Sequence variants of a minibinder against a Dorea trigger factor domain protein

The target is a trigger factor C-terminal domain-containing protein from Dorea.

Target sequence: MAPKESAADTRRYFLQTAFLQKAVEASKIKVSKKEAEKWAQKMMRAMDRQLANNGEDFEKYYEGTGTTEKELMDEFIKEAEKQLKSRMVLYEIAREQNILEH

Starting binder sequence: SEEVEREFEEIYQELLAIAIAALVYGGTREEIEEAMEKVKAFLRKVAEVKEGLPEIWKKFKHRGMRLYAMLQALLD

All structures and binding outcomes here are computed predictions, not measurements.

1. What does R66M, in the binder's third helix, do to the starting design? The modelled interaction stays about the same. Methionine keeps a long, flexible side chain while removing arginine's positive charge, but neither version settles into a reliable position on the target, so there are no contacts to compare. The starting design remains the current lead.

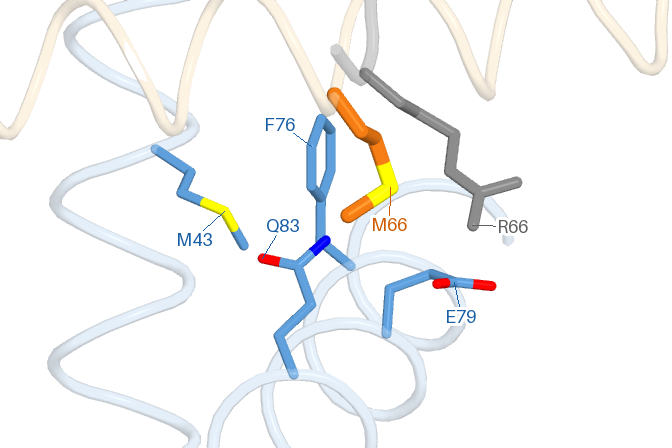
Binder mutation R66M is shown with the old side chain in gray, the new one in orange, and target residues Met43, Phe76, Glu79 and Gln83 in blue. Throughout, dashed lines are the polar contacts of just the one model drawn; the description keeps to bonds found in a majority of the models.

2. How does M70V, one turn along the same helix, compare? It comes out behind in the prediction and is dropped. Valine is shorter than methionine, and its branching near the backbone suits helices less well. Either property could matter, though the binder's placement is too uncertain to tell.

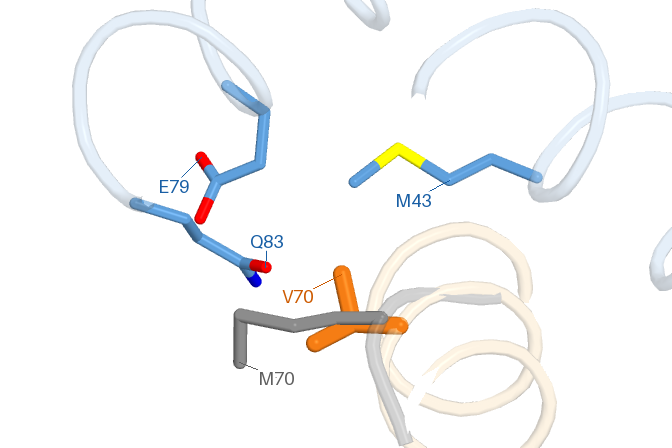
Binder mutation M70V is shown with target residues Met43, Glu79 and Gln83.

3. What happens when I18G removes a side chain from the binder's first helix? The candidate scores about level with the current lead and is not kept. Glycine gives up hydrophobic bulk and makes the backbone more flexible, but with neither design docked convincingly, the tie says little about this position.

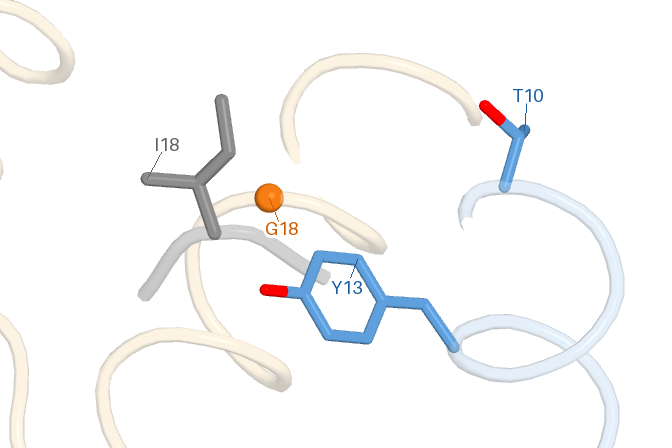
Binder mutation I18G appears with target residues Thr10 and Tyr13.

4. And if the same position takes methionine, in I18M? Predicted affinity is again essentially unchanged, and binder Ile18 stays. The binding geometry remains unresolved. Since a branched chain, a flexible chain and no side chain fare alike, this position is probably not what limits the design.

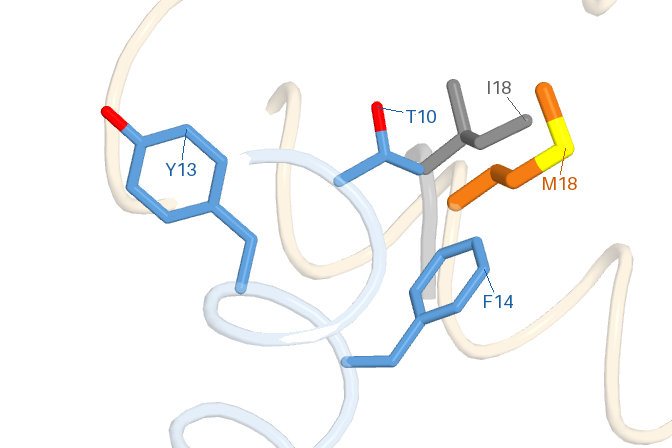
Binder mutation I18M appears with target residues Thr10, Tyr13 and Phe14.

5. What is the effect of K38R, in the binder's second helix? It comes out even in the prediction, leaving the current lead in place. Arginine preserves lysine's positive charge and long reach, and this conservative exchange leaves the binder without a well-defined placement.

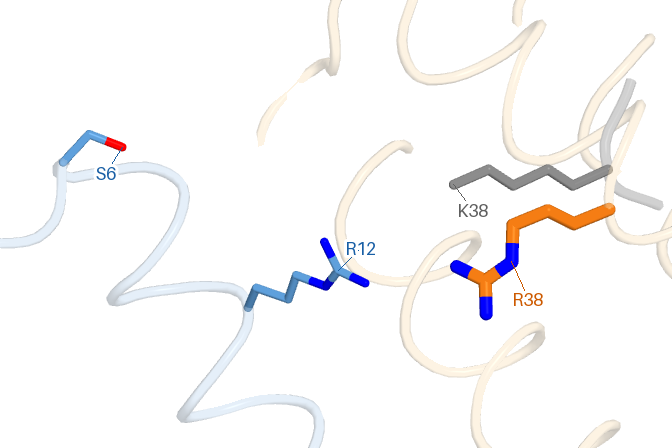
Binder mutation K38R is drawn with target residues Ser6 and Arg12.

6. How does the binder's third helix respond to H62E? The modelled interaction gets weaker, so binder His62 is retained. A mostly neutral ring that can donate and accept hydrogen bonds becomes a negatively charged acceptor. The charge or the missing ring may be responsible, but neither model supplies dependable contacts.

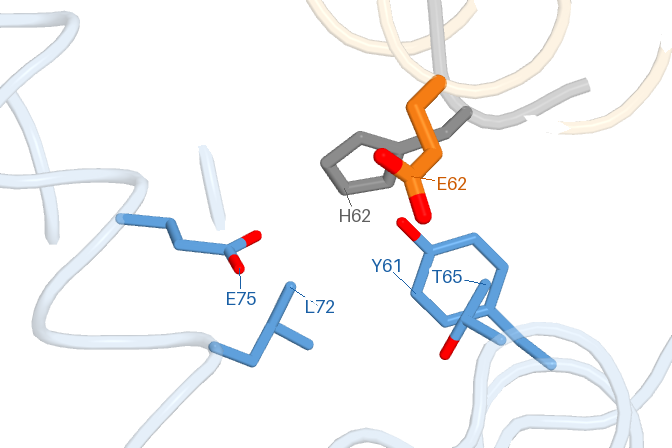
Binder mutation H62E is shown with target residues Tyr61, Thr65, Leu72 and Glu75.

7. Where does A69K, also in the third helix, rank? It scores below the current lead and is set aside. If binder Ala69 needs to lie close against the target, a long, charged lysine would be hard to accommodate. That is an inference, as both complexes are uncertain.

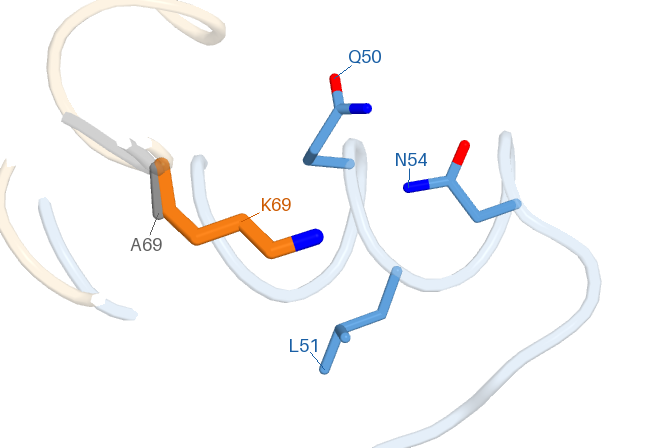
Binder mutation A69K is shown with target residues Gln50, Leu51 and Asn54, with the old binder laid onto the new pose.

8. What does a larger ring at binder position 62, H62Y, do? This mutation is expected to reduce affinity and is not carried forward. No trustworthy arrangement emerges to explain it. Because neutral tyrosine and acidic glutamate both trail histidine, charge alone is an unlikely explanation, and histidine's size or hydrogen-bonding geometry may matter.

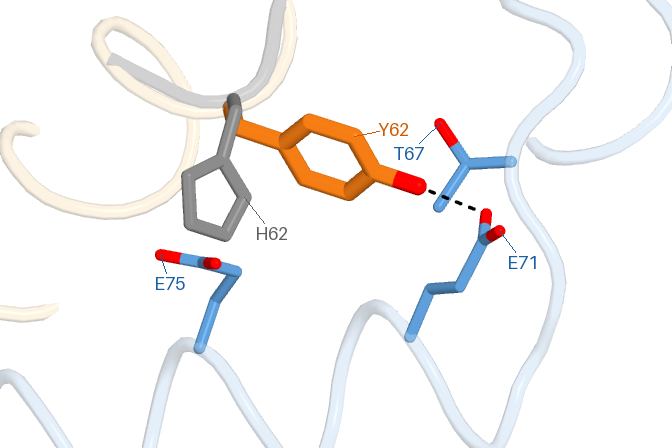
Binder mutation H62Y is shown with target residues Thr67, Glu71 and Glu75, with the old binder superimposed on the new pose.

9. How does Q72W fare, near the end of the binder's third helix? The candidate falls behind in the prediction, and binder Gln72 stays. Tryptophan puts a bulky, rigid ring system in place of a flexible polar amide. The site may prefer the latter, although the docking is too doubtful to show why.

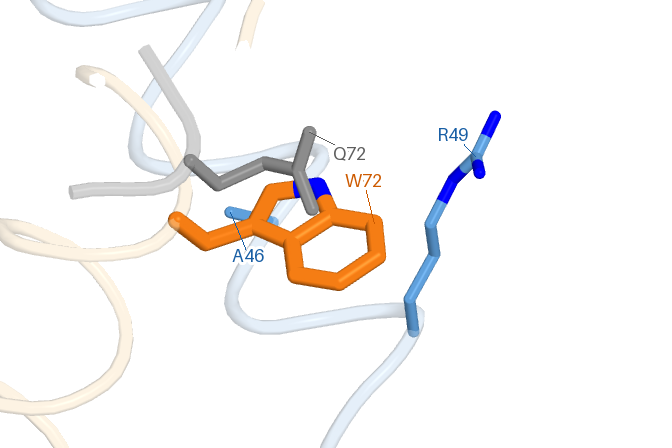
Binder mutation Q72W appears with target residues Ala46 and Arg49.

10. What follows from pairing Q13R in the binder's first helix with M65I in its third? The modelled interaction weakens, and both mutations are discarded. One adds a positive charge, while the other replaces a flexible hydrophobic chain with a branched one. There are no reliable contacts to consult, and neither mutation is tested alone, so the loss cannot be assigned.

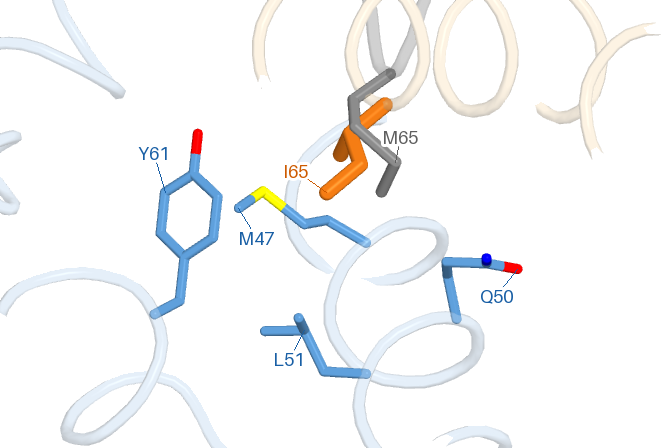
Binder mutation M65I is drawn with target residues Met47, Gln50, Leu51 and Tyr61.

11. How does Y68L, in the binder's third helix, change the picture? It comes out far ahead in the prediction and becomes the current lead. With Tyr68 the binder has no dependable placement, whereas with Leu68 it takes up a defined one, the leucine resting against target Gln50. Leucine is smaller, favors helices and can pack along the carbon portion of a glutamine side chain. That contact seems modest for so large a gain, so a plausible reading is that tyrosine's bulk keeps the rest of the helix from seating.

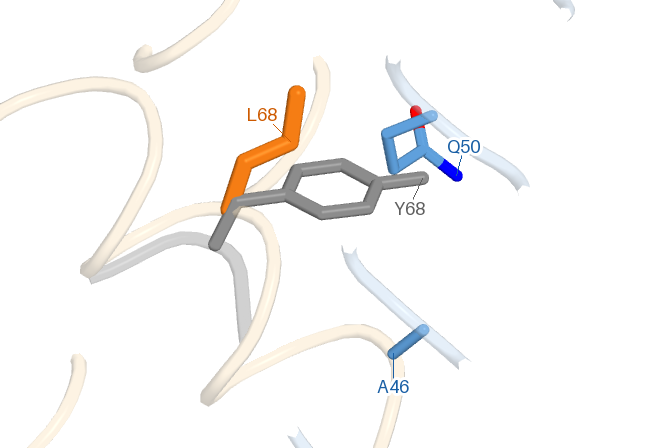
Binder mutation Y68L is shown with target residues Ala46 and Gln50.

12. With binder Leu68 in place, what does H62N do? The candidate scores below the current lead and is not kept. Binder His62 hydrogen-bonds to target Tyr61 and Glu75 and lies against target Thr67. Asparagine keeps the bond to target Tyr61, forms one to Thr67 and touches Thr65, but loses the bond to Glu75. Elsewhere, binder Met70 gains contact with target Gln83. The new contacts apparently do not compensate. Histidine may be especially well shaped to span the target's tyrosine and glutamate, which would also fit the results for H62E and H62Y.

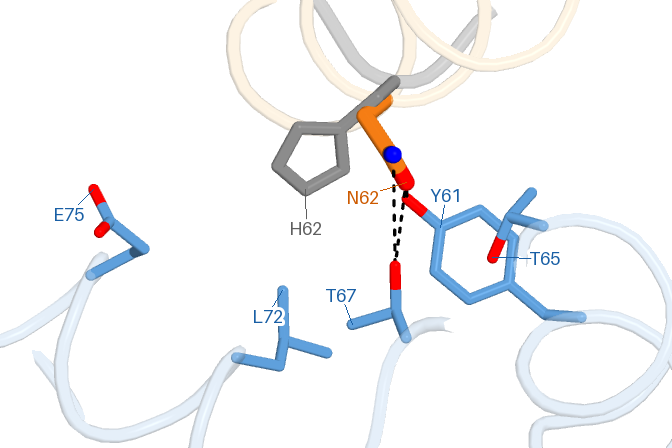
Binder mutation H62N appears with target residues Tyr61, Thr65, Thr67, Leu72 and Glu75.

13. What happens when K61Y and R66M enter the binder's third helix together? The pair is expected to enhance affinity, and both join the current lead. Binder Lys61 forms a salt bridge with target Glu56 and sits against target Tyr61 and Thr65. The new tyrosine gives up the salt bridge but keeps the packing. At binder position 66, arginine touches target Phe76, while methionine touches both Phe76 and Glu75. Binder Gln72 also picks up contact with target Arg49. Uncharged side chains may suit these aromatic patches better, but neither mutation can take the credit alone: the earlier tie for R66M comes from a binder with no settled placement.

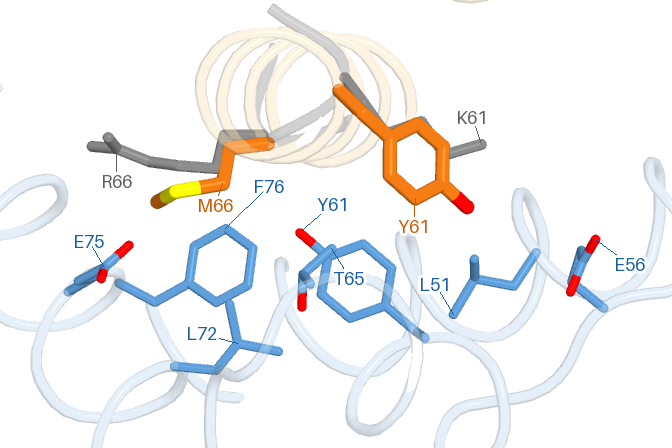
Binder mutations K61Y and R66M are drawn with target residues Leu51, Glu56, Tyr61, Thr65, Leu72, Glu75 and Phe76.

14. What results from putting a charge into the binder's first helix with I20R? The modelled interaction gets stronger, and this candidate takes over as the current lead. Binder Ile20 makes no consistent contact with the target. Arg20 forms a salt bridge with target Glu79 and lies along target Lys82 and Gln83. There are possible costs: Lys82 is also positive, binder Glu14 loses contact with target Thr10, and binder Val24 loses contact with target Leu90. Arginine's reach and its pairing with the glutamate appear to outweigh them.

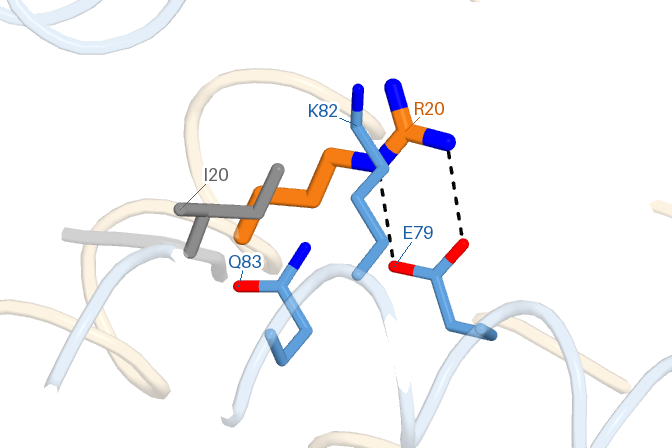
Binder mutation I20R is shown with target residues Glu79, Lys82 and Gln83.

15. How do M66W and Q72E, both in the binder's third helix, perform together? They come out behind in the prediction, and neither is retained. Binder Met66 nestles against target Leu72, Glu75 and Phe76, whereas tryptophan keeps only Phe76 and adds Glu79. Binder Glu72 preserves glutamine's packing against target Ala46 and Gln50 and its hydrogen bond to Gln50, and turns the contact with target Arg49 into a salt bridge. Elsewhere, binder Val24 trades target Arg87 for Leu90, binder Asp76 gains target Lys42, and binder Arg20 loses target Gln83. Tryptophan may fit less well than methionine, but the effects cannot be separated. A new salt bridge evidently does not guarantee a better candidate.

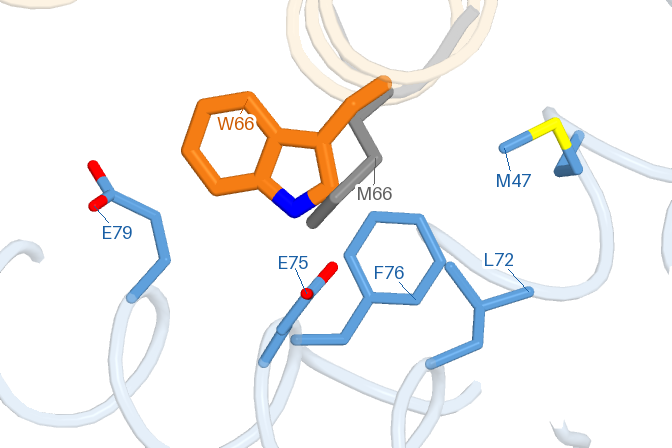
Binder mutation M66W appears with target residues Met47, Leu72, Glu75, Phe76 and Glu79.

16. What does a larger hydrophobic side chain in the binder's first helix, A22L, do? Predicted affinity holds roughly steady, so the current lead is unchanged. Binder Ala22 has no persistent target contact, and leucine only grazes target Tyr13. Binder Val24 gains contact with target Leu20 and Leu90, while binder Arg20 loses target Gln83. The position seems to lie at the rim of the interface, where extra bulk contributes little.

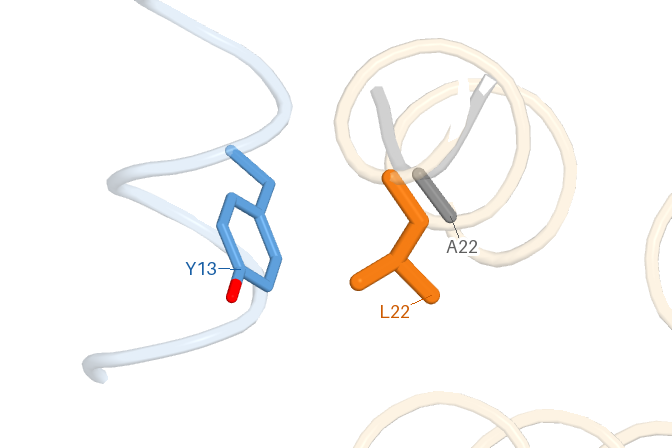
Binder mutation A22L is drawn with target residue Tyr13.

The best design overall is candidate 14, which carries I20R, K61Y, R66M and Y68L. It comes out far ahead of the starting design in the prediction, with a confidently modelled interface.

Final binder sequence: SEEVEREFEEIYQELLAIARAALVYGGTREEIEEAMEKVKAFLRKVAEVKEGLPEIWKKFYHRGMMLLAMLQALLD

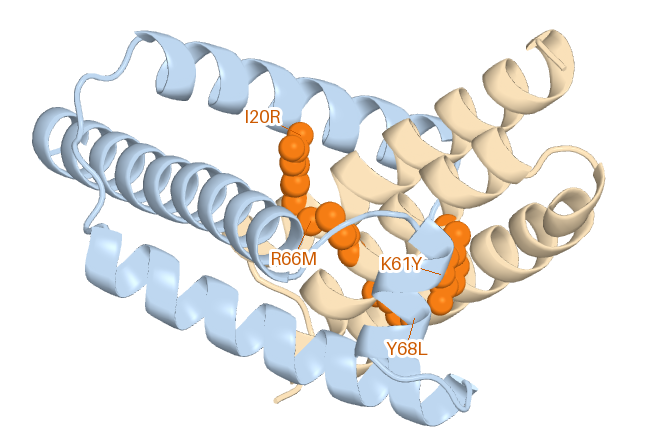
The whole final complex is shown with the target in pale blue, the binder in pale orange, and the side chains that differ from the start as orange spheres.

The predictions favor a binder whose third helix presents a mostly hydrophobic face of small and flexible side chains. Leucine in place of tyrosine at binder position 68, against target Gln50, makes the largest difference. Binder Met65 meets target Gln50, Leu51 and Tyr61, binder Met66 meets target Leu72, Glu75 and Phe76, and binder Met70 meets target Met43 and Glu79. Small residues complete the face, with binder Ala69 against target Ala46, Met47 and Phe76, and binder Ala73 against target Trp39, Lys42 and Met43. Binder Leu23 and Leu74 also cover target Trp39.

Around this face, the models favor well-matched polar groups. Binder His62 hydrogen-bonds to target Tyr61 and Glu75, and binder Gln72 to target Gln50, while binder Asp76 pairs with target Arg49. Binder Tyr61 rests against the target's own Tyr61 and, in the final complex, hydrogen-bonds to target Glu56. From the first helix, a long, positive side chain at binder position 20 reaches target Glu79, and binder Tyr25 hydrogen-bonds to the backbone of target Gln16.

The predictions argue against tyrosine at binder position 68, against glutamate, tyrosine or asparagine at 62, and against M66W combined with Q72E. They also disfavor A69K, M70V, Q72W and Q13R combined with M65I, although those comparisons rest on uncertain complexes. The mutations tried at binder positions 18, 22 and 38 offer no clear predicted benefit.